# Mutational analysis of a minibinder against a Caldisphaera cupin

The starting design was a 67-residue minibinder modelled with two of its strands lying against surface loops of its target, a cupin type-2 domain-containing protein from Caldisphaera. All structures and outcomes below were computed, and none was tested experimentally.

Target sequence: MSFKEKITSDEVDIEYEKGNINLKKVTRKAEKLSFINIDTPDMKDPVAIPPLRLVFSDNLSIEFSRRRFSLPFYHRNMDYDELIICLKGKALWETETGNFELNEGEMLIIPRGIAHRPVNPSQDYTALEIKYKNKLTFSK

Starting binder: LLDGKEVTIYLPDGSVIVPESLPPETLRAIIEAARNSEDPSPGKRVLYPIGEAEYPLFVRVEPRKEN

This is the structural model for those sequences.
Amino acid sequence: MSFKEKITSDEVDIEYEKGNINLKKVTRKAEKLSFINIDTPDMKDPVAIPPLRLVFSDNLSIEFSRRRFSLPFYHRNMDYDELIICLKGKALWETETGNFELNEGEMLIIPRGIAHRPVNPSQDYTALEIKYKNKLTFSK
Amino acid sequence: LLDGKEVTIYLPDGSVIVPESLPPETLRAIIEAARNSEDPSPGKRVLYPIGEAEYPLFVRVEPRKEN
């Protein structure tokens, strides 16, 4: 007789017996990605390219962006909200519900349907742009 | 909406451009190209010069449905 409490998913099967842990199946392992030095398109590139997708799932995308000039038009997301995290520099984010200077160490939520564009980015402006489906609230 | 047709302009990431925020000559060129299309399905990606760069845009024209 040897049962054990199990922690089970499609990815993991763990058994416990008196403080002992047996990993019977581990299909996913911890992973790291270094991204801050990834090359992004130069502003002199004749074709504007969207931010670089780093991480994705069916309901979440994390993208890395550098911008050297203002977006010359407004756009809006149809199916997802956007969280913008400024890593370096600054940019002005114009939106239908307010304009926000976004500085290093700040983040901004732009709900779906809200027209927006970044304006006058500093030369070093670097950000993560996170697109997601389940609404987020700042904890403050 | 122009002439009873619905025109939607998409970026590659699926977001939608606010048409009134485009330069007027660019918007007219996009609409004119869409009027000449016989296929209402998503068209080929076309590069449009806007400000400092060229932007790949997808244009969809949907006629008003009958019945």

Along the binder's second strand and the following loop, Val16 and Val18 paired backbone to backbone with target Arg76 and Tyr74, while Ser15 and Ser21 hydrogen-bonded to target His75 and Tyr74. On the fourth strand, Glu54 paired with the backbone of target Pro46 and Ala48. Binder Leu11, Ile17, Leu22, Ile50 and Tyr55 gathered around target Phe73, and binder Asp13 formed a salt bridge with target Lys131. This design served as the first lead.

## Asp13 to Arg, Glu54 to Lys

With arginine in place of Asp13 and lysine in place of Glu54, the binder's predicted affinity fell sharply. The variant could not be placed reliably on the target. Arginine probably turned the attraction to target Lys131 into repulsion, although the two charge reversals were not separated.

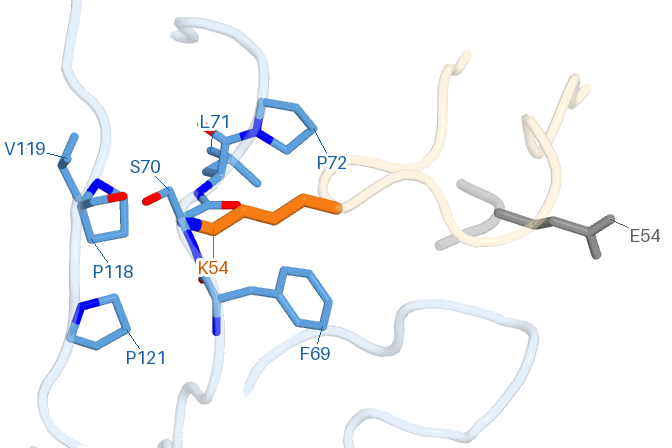
Lysine in place of Glu54, overlaid on the earlier pose near target Phe69, Leu71 and Pro72, with the old side chain gray, the new one orange and target residues blue. Dashes in these pictures mark polar contacts in a single prediction; only those that persist from model to model count as bonds in the text.

## Ser41 to Gly, Pro56 to Glu

The modelled complex suggested that glycine in place of Ser41 and glutamate in place of Pro56 tightened binding. Neither new residue held a contact with the target, though Pro56 had grazed target Val47 and Ala48. Binder Asp13 gained packing against target Lys131. Removing proline, which lacks a backbone NH, may have suited the fourth strand, but neither mutation was tested alone. Both were carried forward.

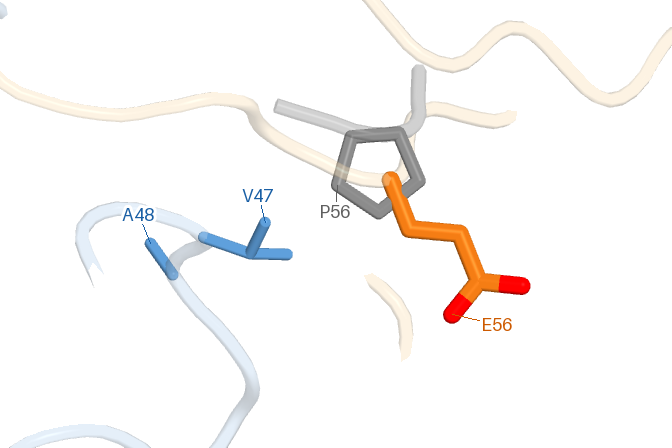
Glutamate in place of Pro56, with target Val47 and Ala48.

## Ile17 to Tyr, Ile50 to Trp, Glu52 to Gln

Per the model, tyrosine in place of Ile17, tryptophan in place of Ile50 and glutamine in place of Glu52 lowered affinity greatly. Tyr17 stayed on target Phe73, but Trp50 left target Pro72 and Phe73 for Pro46, and Gln52 lost target Phe69. The binder shifted, and its Tyr55 came off target Leu71 and Pro72. The larger rings may have crowded this patch.

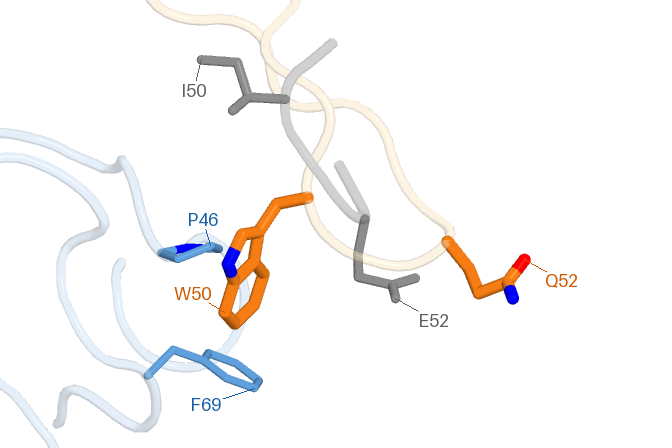
Tryptophan in place of Ile50 and glutamine in place of Glu52, with target Pro46 and Phe69 and the old binder overlaid on the new pose.

## Leu47 to Pro, Leu57 to Ile

With proline in place of Leu47 and isoleucine in place of Leu57, binding was expected to weaken. Neither position touched the target consistently in the current lead or the variant, yet binder Asp13 and Ser15 lost packing against target Lys131 and His75. Both mutations lay in strands and may have disturbed the fold.

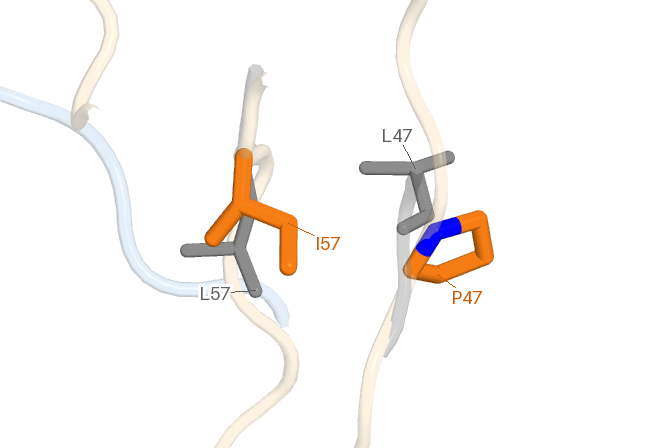
Proline in place of Leu47 and isoleucine in place of Leu57, with no target residue nearby.

## Asp3 to Glu, Ile50 to Leu, Ala53 to Lys

The variant with glutamate in place of Asp3, leucine in place of Ile50 and lysine in place of Ala53 was predicted to bind more strongly. In the current lead, Ala53 had only brushed target Pro46 and Ala48. Lys53 reached from the fourth strand to hydrogen-bond with the backbone of target Asp42 and Asp45, and lay against target Asp42, Pro46, Ala48 and Phe69. Its long chain and positive tip plausibly suited this acidic stretch.

Leu50 kept target Phe73 but released Pro72, and Glu3 stayed off the interface. Binder Asp13 and Leu22 lost some packing. Lys53 was the likeliest source of the gain, though it was not isolated. All three mutations entered the current lead.

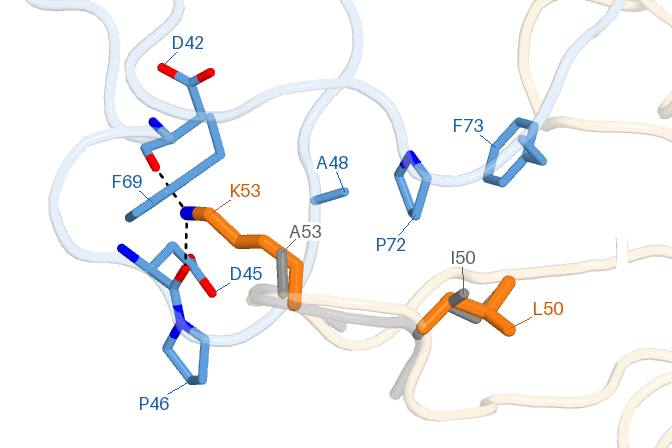
Lysine in place of Ala53 and leucine in place of Ile50, with target Asp42, Asp45, Pro46, Ala48, Phe69, Pro72 and Phe73.

## Leu57 to Ile, Glu66 to Leu

When the binder received isoleucine in place of Leu57 and leucine in place of Glu66, computed affinity dropped steeply. Neither position engaged the target before or after. Binder Ser15 and Val18 lost packing against target His75, while binder Asp13 gained a hydrogen bond to target Tyr80. These changes did not explain so large a loss.

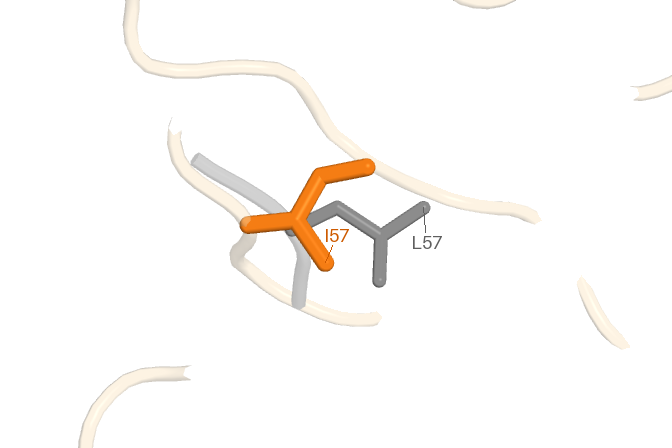
Isoleucine in place of Leu57, with no target residue nearby.

## Arg45 to Lys, Leu57 to Ile, Asn67 to Ala

Modelling suggested that lysine in place of Arg45, isoleucine in place of Leu57 and alanine in place of Asn67 loosened binding. All lay outside the interface, and the same changes at target His75 and Tyr80 recurred. The shared Ile57, which branches closer to the backbone than leucine, may have altered the binder's internal packing.

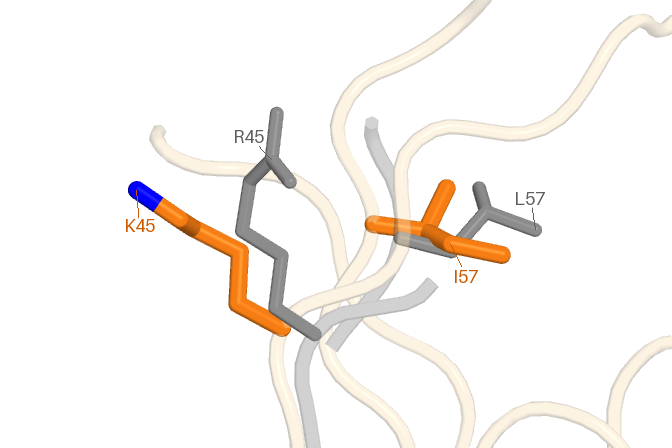
Lysine in place of Arg45 and isoleucine in place of Leu57, away from the target.

## Gly43 to Ile, Leu47 to Pro, Leu57 to Ile

Isoleucine in place of Gly43, proline in place of Leu47 and isoleucine in place of Leu57 were expected to weaken binding. Of these positions, only Leu47 touched the target in the current lead, at Val47, and proline gave up that contact. Packing against target His75 and a hydrogen bond to target Tyr80 also went. New contacts from other binder residues to target Phe73 and Val47 apparently did not compensate.

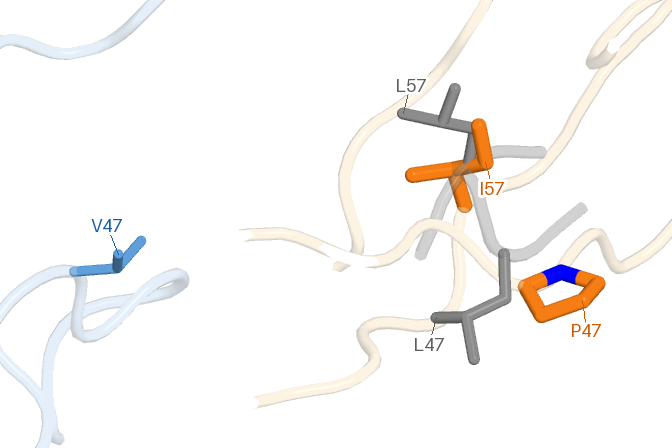
Proline in place of Leu47 and isoleucine in place of Leu57, with target Val47.

## Ile30 to Val, Arg45 to Lys, Leu57 to Ile

The variant with valine in place of Ile30, lysine in place of Arg45 and isoleucine in place of Leu57 was predicted to bind far less strongly. The helix position and both strand positions remained off the interface. Nevertheless, binder Val18 lost target His75, Glu52 lost target Phe69, and Lys53 lost its hydrogen bond to target Asp42, despite added packing elsewhere. An effect transmitted through the fold seemed likely.

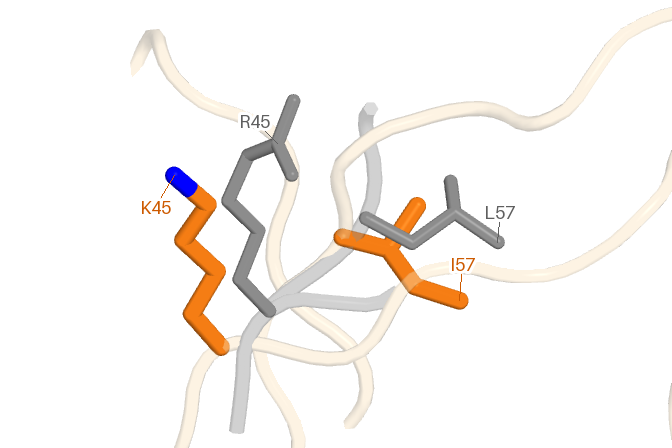
Isoleucine in place of Leu57 and lysine in place of Arg45, with no target residue in range.

## Leu22 to Phe, Leu50 to Glu

With phenylalanine in place of Leu22 and glutamate in place of Leu50, predicted affinity fell sharply. Phe22 rested against target Phe73, which leucine had only skimmed, but Glu50 left that ring for target Pro72. Binder Val18 and Ser21 lost packing against target His75 and Tyr74. A carboxylate was probably ill suited to this hydrophobic site on the third strand, although Phe22 may have contributed.

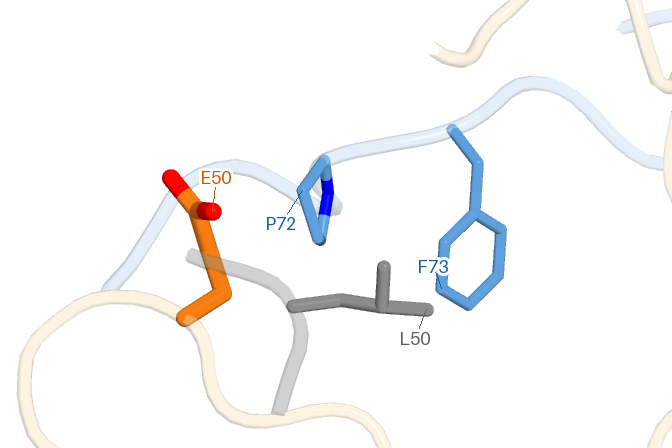
Glutamate in place of Leu50, with target Pro72 and Phe73.

## Gly43 to Ile, Glu52 to Phe, Leu57 to Ile

The modelled complex indicated that isoleucine in place of Gly43, phenylalanine in place of Glu52 and isoleucine in place of Leu57 loosened binding. Loop residue 52 traded target Phe69 for Asp45 and Pro46, while neither isoleucine engaged the target. Despite gains elsewhere, binder Leu50 lost target Phe73 and Lys53 lost its hydrogen bond to target Asp42. The new ring may have displaced its neighbours, but its effect could not be separated from the others.

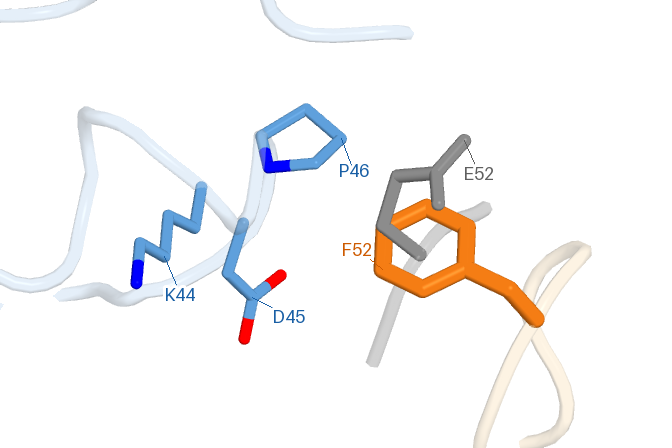
Phenylalanine in place of Glu52, with target Lys44, Asp45 and Pro46 and the old binder overlaid on the new pose.

## Leu11 to Asn, Ser21 to Tyr, Glu52 to Trp

Per the model, asparagine in place of Leu11, tyrosine in place of Ser21 and tryptophan in place of Glu52 greatly lowered affinity. No dependable binding mode emerged. Leu11 had covered target Phe73 and His75, Ser21 had bonded to the backbone of target Tyr74, and Glu52 had touched target Phe69. Lost hydrophobic packing or added bulk could each have been responsible.

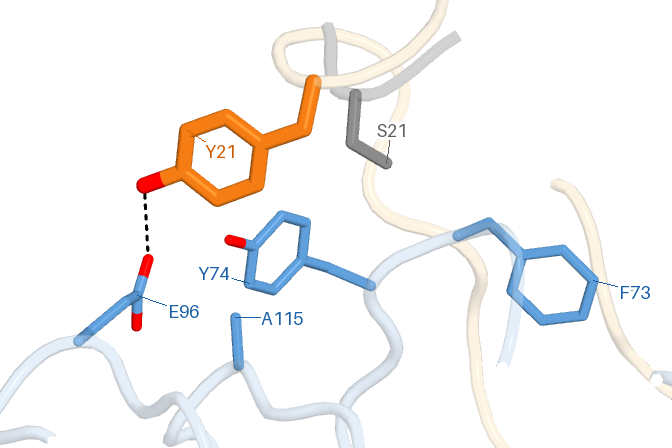
Tyrosine in place of Ser21, with target Phe73, Tyr74, Glu96 and Ala115.

## Pro12 to Asn, Asp13 to Asn, Ile17 to Phe

With asparagine in place of both Pro12 and Asp13, and phenylalanine in place of Ile17, binding was expected to weaken severely. The binder's placement again became uncertain. Pro12 had lightly touched target Pro50, Asp13 had engaged target Tyr80 and Lys131, and Ile17 had lain against target Phe73. The mutations may have loosened the loop, removed a useful charge or crowded the target's ring.

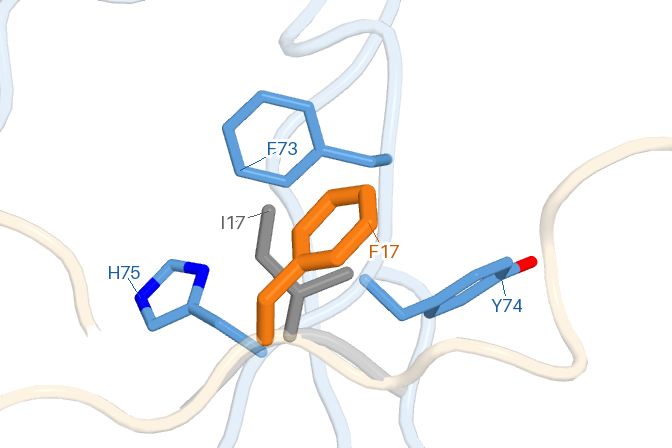
Phenylalanine in place of Ile17, with target Phe73, Tyr74 and His75.

## Ser15 to Phe, Lys53 to Arg, Glu54 to Lys

The variant with phenylalanine in place of Ser15, arginine in place of Lys53 and lysine in place of Glu54 was predicted to bind about as strongly as the current lead. Phe15 exchanged a hydrogen bond to target His75 for broader packing that extended to target Arg76, Asn77, Glu82 and Lys131. Arg53 kept lysine's hydrogen bonds and added one to the backbone of target Val47. Binder Asp13, however, lost its salt bridge and its bond to target Tyr80, so gains and losses may have cancelled.

Lys54 preserved the backbone pairing, suggesting that Arg13 had been the larger problem in the earlier double charge reversal. The variant was not adopted.

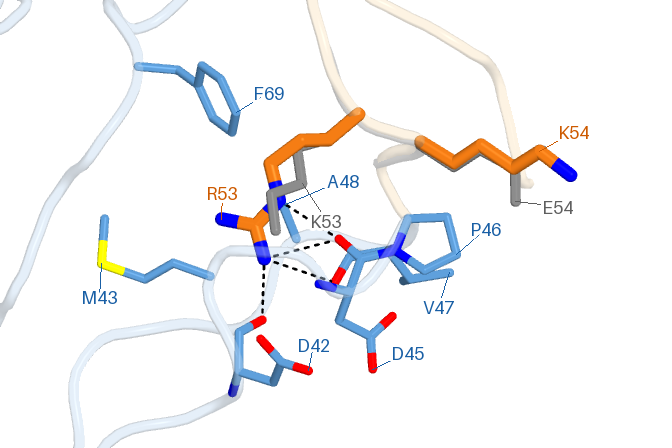
Arginine in place of Lys53 and lysine in place of Glu54, with target Asp42, Asp45, Pro46, Val47, Ala48 and Phe69.

## Gly4 to Asn, Asn67 to Ala

With asparagine in place of Gly4 and alanine in place of Asn67, computed affinity held roughly steady. Both loop positions lacked lasting target contacts before and after, and the current lead was retained.

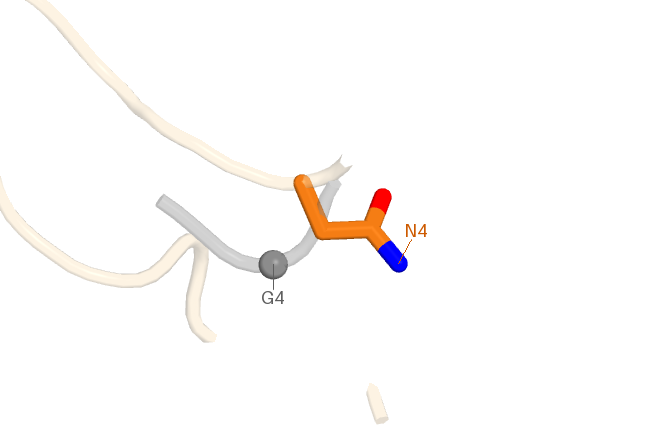
Asparagine in place of Gly4, away from the target, with the old binder overlaid on the new pose.

## Leu11 to Val, Glu54 to Asp

Modelling suggested that valine in place of Leu11 and aspartate in place of Glu54 loosened binding greatly. Val11 kept target Phe73 but no longer reached His75. Asp54 lost the backbone pairing and merely grazed target Pro46, while binder Lys53 lost its hydrogen bonds to target Asp42 and Asp45. Aspartate favors strand geometry less than glutamate or lysine, which could explain why only those two maintained the pairing, although Val11 may have shared in the loss.

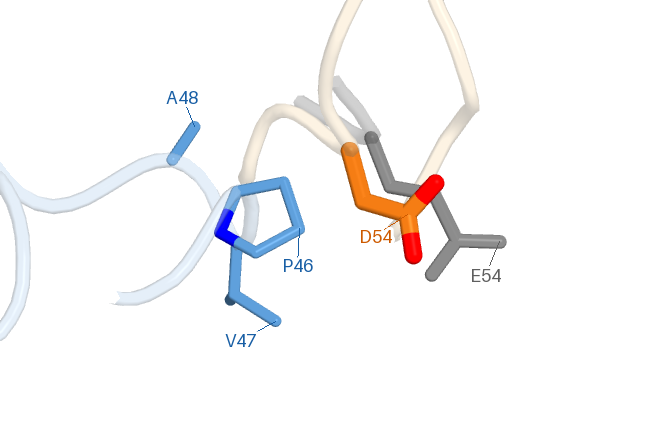
Aspartate in place of Glu54, with target Pro46, Val47 and Ala48.

## The best design and what the target favors

The best design carried glutamate in place of Asp3 and Pro56, glycine in place of Ser41, leucine in place of Ile50 and lysine in place of Ala53. It was predicted to bind far better than the start, with a confidently modelled interface.

Final binder: LLEGKEVTIYLPDGSVIVPESLPPETLRAIIEAARNSEDPGPGKRVLYPLGEKEYELFVRVEPRKEN

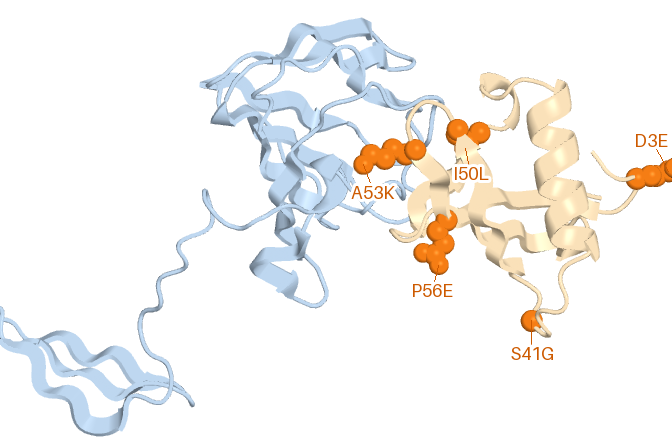
The final complex, with the target pale blue, the binder pale orange and side chains that differ from the start as orange spheres.

The predictions favored a hydrophobic cluster around target Phe73, made of medium-sized aliphatic side chains at binder Leu11, Ile17 and Leu50 together with the ring of Tyr55. Beside it, they favored backbone pairing through binder Val16 and Val18, a small polar Ser21, and an acidic Asp13 facing target Lys131, although one variant lost that salt bridge without net cost. Against target Asp42 to Ala48, they favored a long, positively charged hydrogen-bond donor at binder position 53, either lysine or arginine, and a residue that preserved strand pairing at 54, either glutamate or lysine.

The predictions disfavored variants with aromatic rings at binder positions 17, 21, 50 or 52, a charge at 50, a shorter or polar residue at 11, a replacement for Asp13, aspartate at 54 or proline at 47. Every variant with isoleucine in place of Leu57 also fared worse, even though that residue stayed off the target, which argued for preserving the supporting fold. Because mutations always came in groups, each of these preferences remained an inference.